Student: The target is a DUF4440 domain-containing protein from Alphaproteobacteria: MNNKLDNHQGINLAKSETAVIESLYQDWITAVETGNTDLYLSVLSENIELIPTDAPALRTNKDYGDFLKTVFVDDSFKINQIGDREIIISGNLAYARYDYEIIRTSKNDQISYPTIRNFLDILMKNESGNWKVTKHIWNYTEPDVIP

The starting minibinder is: SSPMTNEEAIELLKKVEEAAKKDAQEVKRLVEKNVKRLDARKAGALYQTLDSIYEKTDSEELKEVLTEMGKLAYARIVV

In silico complex, binder last:
């Protein structure tokens, strides 16, 4: 029997759909840690809803891009993943459940502001076959700031 | 300076609410001076306070300030 089929399967296992989605999340982490707005937006669908705990959702990739550039002017970020990312895929729909410590550091004085966030995302594979995040919501593990 | 404590953040929010009754530029000064010291949770609380004032005021000058200051708070919430 032809050994080419065995080698093909071994190589393709590294590119499973779960591995593809994990690679997208690594790109997202890199984007945040390097302040790369274009890379950040590349992981999001045009119909993205970013749903913070304490403020209105952001819609549309375009308006978020301009806003995000202002975020990276004053601050740098480090992401420490807590535990594994749970990725479940059904057809062209997926969810991802994960936790990060996100550390904002002010460029002006180097003071750091850590938070731990619990994320749940919805992803969809678009017509080009690329996975994009369509819903991104989080809450915090700490008690409320203002009772 | 140091990160703002919960008690300091509560005091800031009270000052912003009082300033909003009189002087939009004082709201701007308070937020611009302090927002960098807020972690994401406290920035969220500030955003909610600014939004509440925005919904209640008829002052266009104050609405413009609240919109600008809301963007500063929002920048510390999202990423």
């Amino acid at each position: 029997m032809n050994n080419k089929l065995d080698n093909h399967q071994g190589i393709n296992l590294a590119k499973s759909e779960t591995a593809v989605i994990e690679s997208l999340y690594q790109d997202w982490i890199t984007a945040v840690e390097t302040g790369n707005t274009d890379l950040y937006l590349s992981v999001l669908s045009e119909n993205i809803e970013l749903i913070p705990t304490d403020a209105p959702a952001l819609r549309t990739n375009k308006d978020y891009g301009d806003f995000l550039k202002t975020v990276f002017v004053d601050d740098s970020f480090k992401i420490n993943q807590i535990g594994d990312r749970e990725i479940i895929i059904s057809g062209n729909l997926a969810y991802a459940r994960y936790d990060y410590e996100i550390i904002r550091t002010s460029k002006n004085d180097q003071i750091s502001y850590p938070t731990i966030r619990n994320f749940l995302d919805i992803l969809m594979k678009n017509e080009s076959g690329n996975w994009k995040v369509t819903k991104h919501i989080w809450n915090y593990t700490e008690p409320d700031v203002i009772p | 300076s140091s990160p703002m404590t919960n008690e300091e953040a509560i005091e800031l929010l009270k000052k912003v609410e009082e300033a909003a009754k009189k002087d939009a530029q004082e709201v701007k000064r308070l937020v611009e001076k302090n927002v960098k010291r807020l972690d994401a949770r406290k920035a969220g609380a500030l955003y909610q306070t600014l939004d509440s004032i925005y919904e209640k005021t008829d002052s266009e000058e104050l609405k413009e300030v609240l919109t600008e200051m809301g963007k500063l708070a929002y920048a510390r919430i999202v990423v």

Tutor: Every structure here, and every gain, loss or tie in binding, is computed rather than measured.

Student: Does the binder's S1V variant represent an improvement in binding?

Tutor: Yes, a predicted improvement, and it becomes the baseline. Serine and valine at this loop tip both just graze target D109 and I111, so local contacts don't explain the gain. Elsewhere, backbone hydrogen bonding to target R104 shifts from binder L38 to A75 and R76, which may contribute.

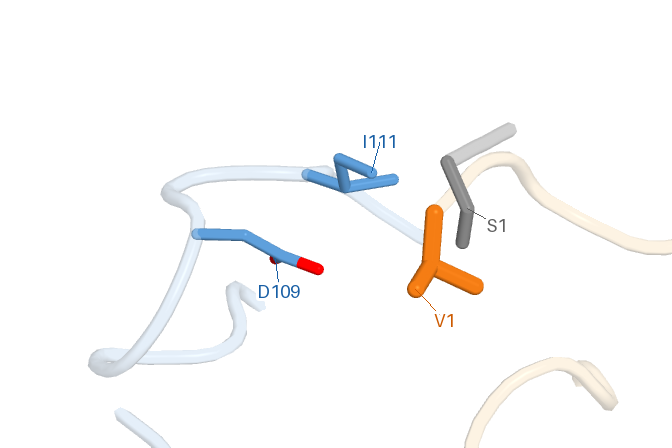
S1V near target D109 and I111, with the old side chain gray, the new one orange and target residues blue. Each close-up shows one of several predicted models, with close polar atoms joined by dashes; the description keeps to bonds found in a majority of the models.

Student: Does P3F do anything to binding at all?

Tutor: Yes, it weakens predicted binding. The loop proline rests against target I111 and Y113. Phenylalanine also reaches target R104 and S112, but binder K36 loses its backbone hydrogen bond to target Y113. The extra bulk may unsettle that pairing.

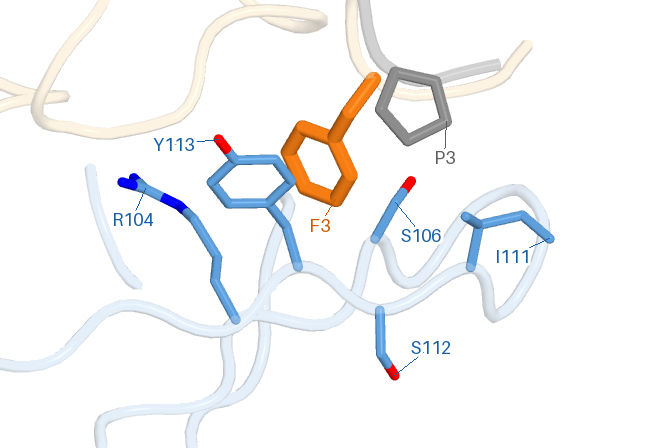
P3F with target R104, I111, S112 and Y113.

Student: Is D39N expected to increase affinity?

Tutor: No, it is expected to stay about level, so D39 remains. This loop aspartate lies against target Y113, whereas asparagine meets target T115. Their shapes are similar, which suggests the negative charge is dispensable here.

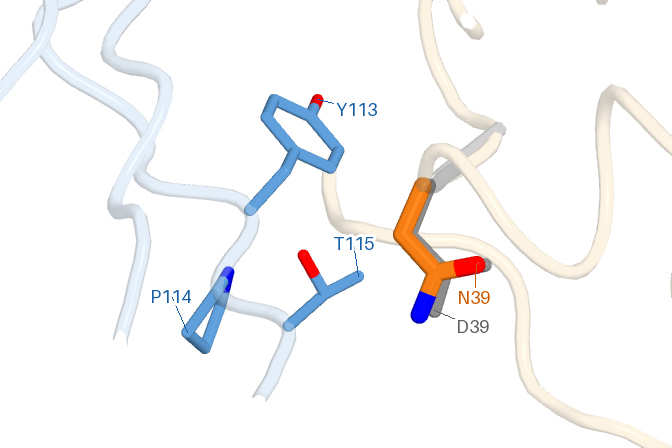
D39N beside target Y113, P114 and T115.

Student: So if I introduce R41M, does binding go down?

Tutor: Yes, predicted binding drops. From helix 3, arginine contacts target Y140 and V145, hydrogen-bonds to the backbone of E142 and P143, and forms a salt bridge with D144. Methionine keeps only the Y140 contact, having no charged tip to supply the polar links.

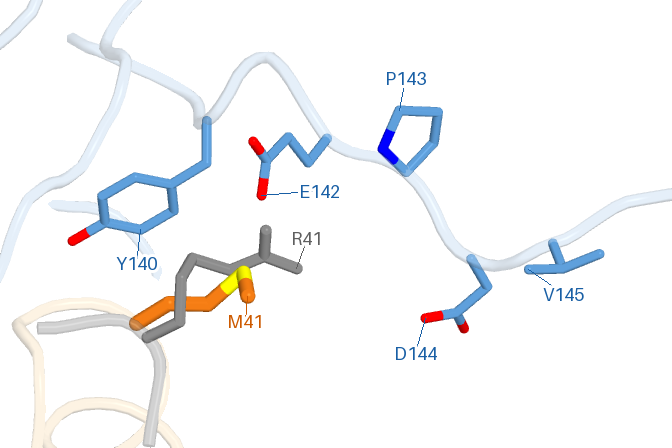
R41M with target Y140 and E142 through V145.

Student: Would R41L disrupt binding?

Tutor: Yes, modelled binding is severely disrupted. Leucine likewise keeps only target Y140, and binder L13 also loses touch with target I146. A branched side chain may fit less easily than flexible methionine.

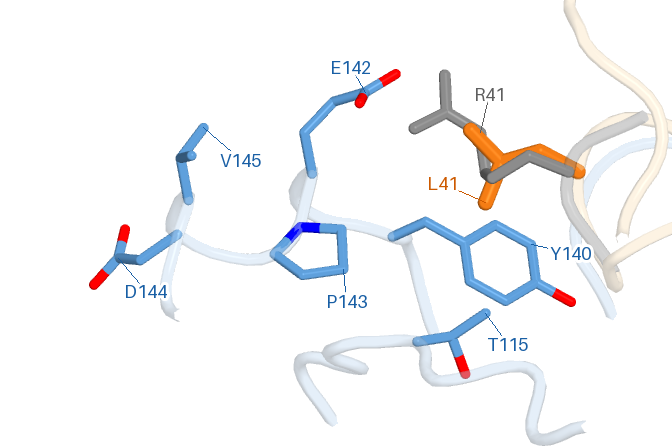
R41L with target Y140, E142, P143 and D144.

Student: Is A40E an upgrade or a downgrade?

Tutor: A predicted upgrade, and it joins S1V in the baseline. On helix 3, alanine hardly reaches target T115, R117 and Y140. Glutamate settles against T115 and Y140, forms a salt bridge with R117, and hydrogen-bonds to W138 and Y140. Giving these donors a carboxylate apparently outweighs the contacts lost by binder L13, Q48 and R76.

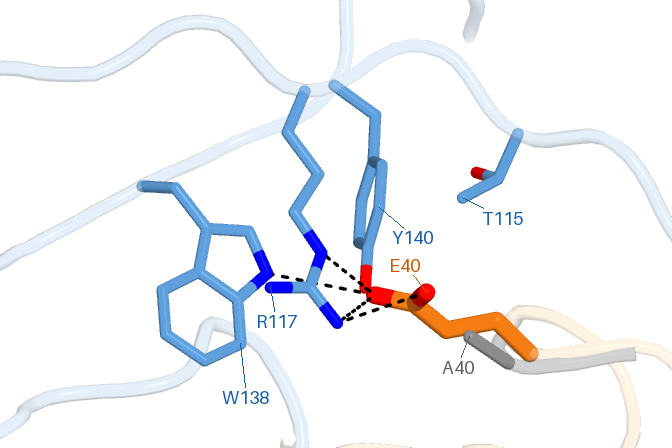
A40E among target T115, R117, W138 and Y140.

Student: Does L38D improve on that baseline?

Tutor: No, it is a large predicted regression. The loop leucine only brushes target Y113, yet with aspartate the binder cannot be placed reliably. That faint contact doesn't explain such a loss.

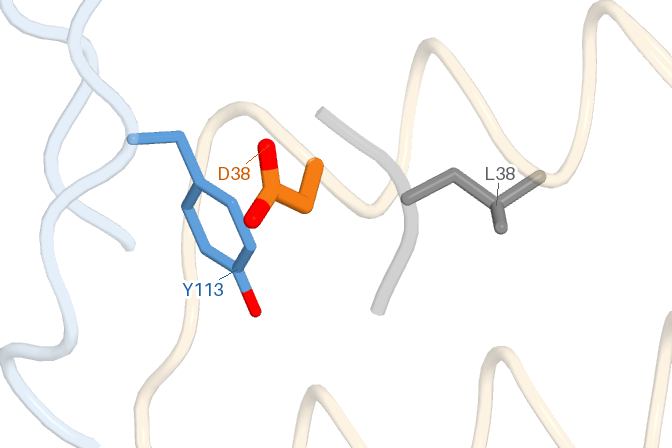
L38D laid onto the baseline's pose, near target Y113.

Student: Does D39I do anything to binding?

Tutor: Yes, it greatly weakens predicted binding. Aspartate lies against target Y113, while the isoleucine variant has no trustworthy bound arrangement to inspect. Since asparagine is tolerated in the earlier trial, this loop may need a small polar residue rather than a branched hydrophobic one.

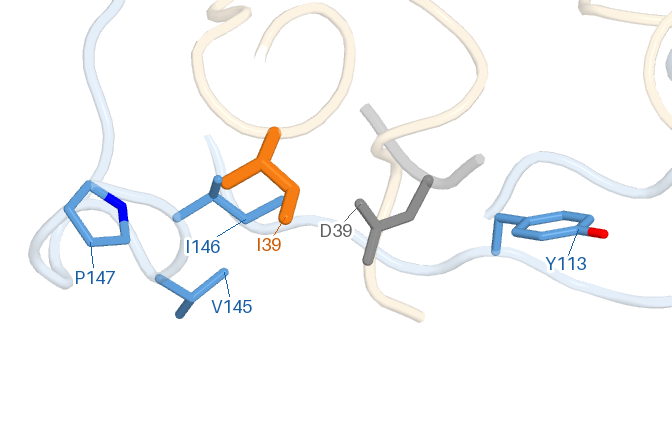
D39I laid onto the baseline's pose, with target Y113, V145, I146 and P147.

Student: Is Y74K expected to increase affinity?

Tutor: No, a large decrease is expected. This helix 4 tyrosine nestles among target P52, A55, P56, L58 and F67 and hydrogen-bonds to the P56 backbone. Lysine retains only L58 and F67. Despite new contacts from binder E40 and V78, a slender charged chain seems a poor substitute for a ring on this nonpolar patch.

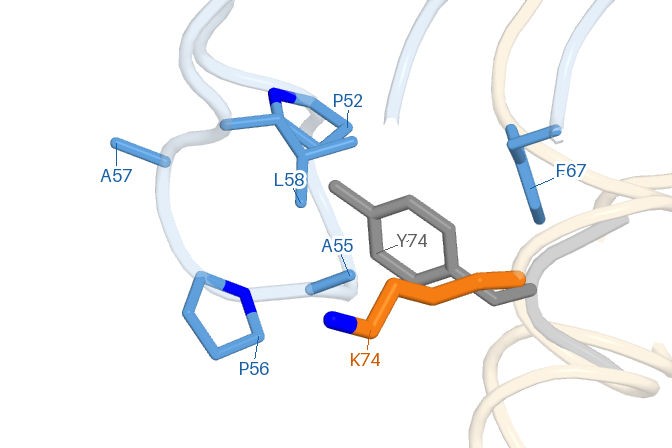
Y74K among target P52, A55, P56, L58 and F67.

Student: If I introduce V79I, does binding go down?

Tutor: No, predicted binding holds steady, and V79 stays. The terminal valine touches target F72 and F77, with backbone hydrogen bonds to target Y40 and Y64. Isoleucine keeps F77 and the Y40 bond, loses the Y64 bond and trades F72 for target I102. With added contacts from binder L13 and R76, the exchange seems to balance.

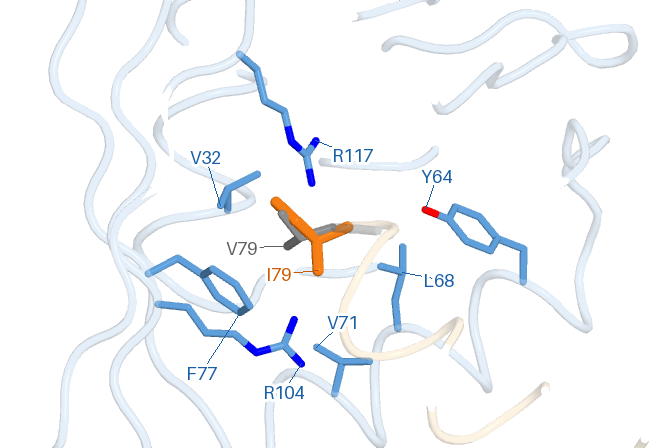
V79I with target V32, Y64, L68, V71 and F77.

Student: Would I77Y disrupt binding?

Tutor: Yes, severely, in the prediction. Both residues at this helix 4 position make a backbone hydrogen bond to target R117. Tyrosine adds contacts with target P52, T53 and A55, plus a bond to the T53 backbone. However, binder E40 loses its bond to target W138, and binder V79 leaves target F72. Accommodating the ring may displace more valuable interactions.

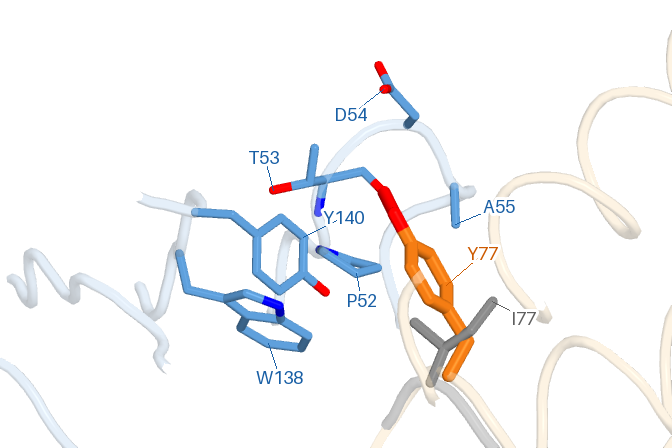
I77Y with target P52, T53, A55 and W138.

Student: Is Q48G an upgrade or a downgrade?

Tutor: Neither; it is a predicted sideways move and isn't kept. In the baseline, this helix 3 glutamine only skims target D54, and glycine makes no lasting contact. There is probably little to lose.

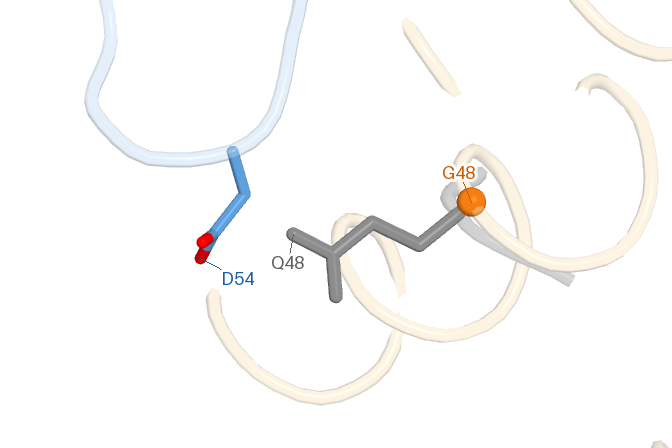
Q48G near target D54.

Student: Does A9L represent an improvement?

Tutor: No, computed binding is neither better nor worse, so A9 stays. Leucine on helix 1 turns a glancing touch of target I146 into closer packing, and binder R41 gains a bond to the target's P143 backbone. Added contacts alone evidently don't guarantee a gain.

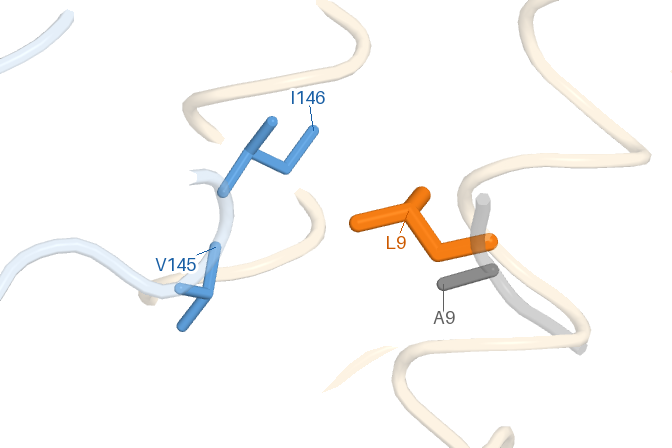
A9L beside target V145 and I146.

Student: Does R41I affect binding at all?

Tutor: Yes, it sharply weakens predicted binding. Isoleucine keeps target Y140 but gives up the D144 salt bridge and the bond to the E142 backbone. Binder E40 also swaps a hydrogen bond from target W138 to T115. As with methionine and leucine, hydrophobic contact seems unable to replace arginine's polar links.

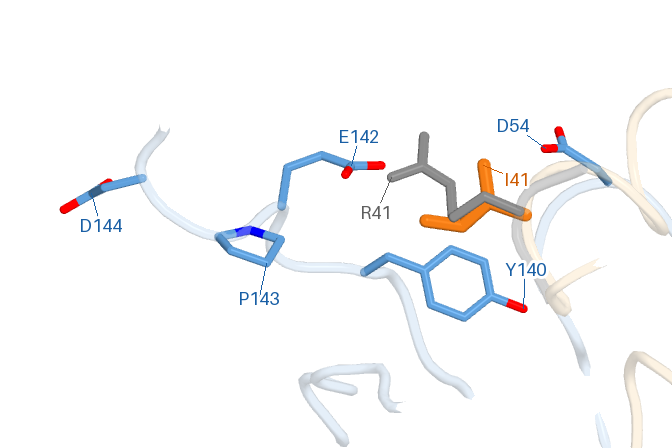
R41I with target D54, Y140, E142, P143 and D144.

Student: Is K42W expected to increase affinity?

Tutor: No, a steep decrease is expected. The helix 3 lysine leans on target I146, while tryptophan finds no stable partner. Binder E40 loses its packing against target T115 and its bond to Y140, and binder R41 its bond to target E142. The bulky ring may disturb that whole stretch.

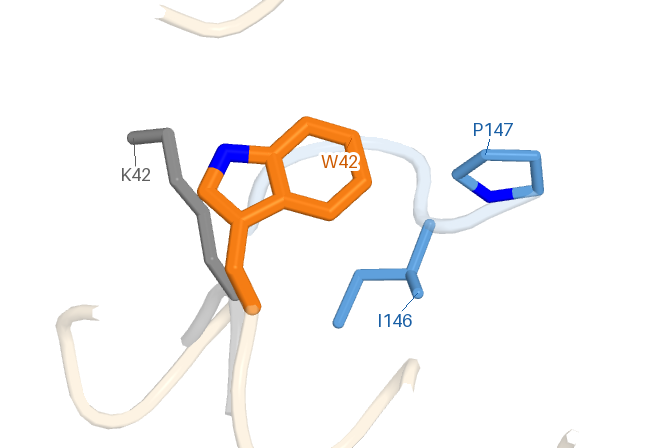
K42W near target I146 and P147.

Student: So if I introduce E40Y, does binding go down?

Tutor: Yes, predicted binding drops a long way. Tyrosine still sits against target T115 and Y140, but the R117 salt bridge and the hydrogen bonds to W138 and Y140 disappear. Glutamate's advantage over alanine therefore probably comes from its carboxylate more than from filling space.

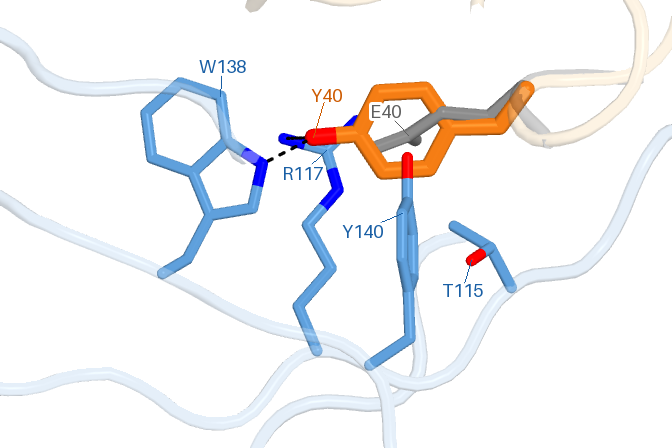
E40Y among target T115, R117, W138 and Y140.

Student: Which design is best overall?

Tutor: The one carrying S1V and A40E. It is predicted to bind far better than the start, with a confidently modelled interface: VSPMTNEEAIELLKKVEEAAKKDAQEVKRLVEKNVKRLDERKAGALYQTLDSIYEKTDSEELKEVLTEMGKLAYARIVV

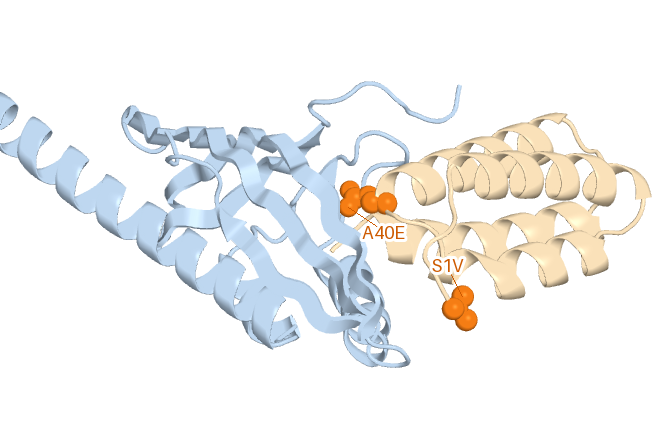
The final complex, with the target pale blue, the binder pale orange and the S1V and A40E side chains as orange spheres.

Student: What does this target want from a binder?

Tutor: The predictions favor two charged anchors on helix 3: glutamate at binder position 40, facing target R117, W138 and Y140, and arginine at 41, reaching target D144 and the nearby backbone. They also favor tyrosine at 74 over the target's nonpolar patch around P56 and F67. The binder's hydrophobic tail, V78 and V79, lies against target aromatic residues, with isoleucine about as good at 79. Valine is preferred to serine at position 1, for unclear reasons, and position 39 suits aspartate or asparagine.

They disfavor hydrophobic replacements at binder positions 39 and 41, tyrosine at 40, lysine at 74 and aspartate at 38. Large rings at 3, 42 and 77 also fare poorly, each accompanied by lost hydrogen bonds elsewhere, so weigh any new contact against what it displaces.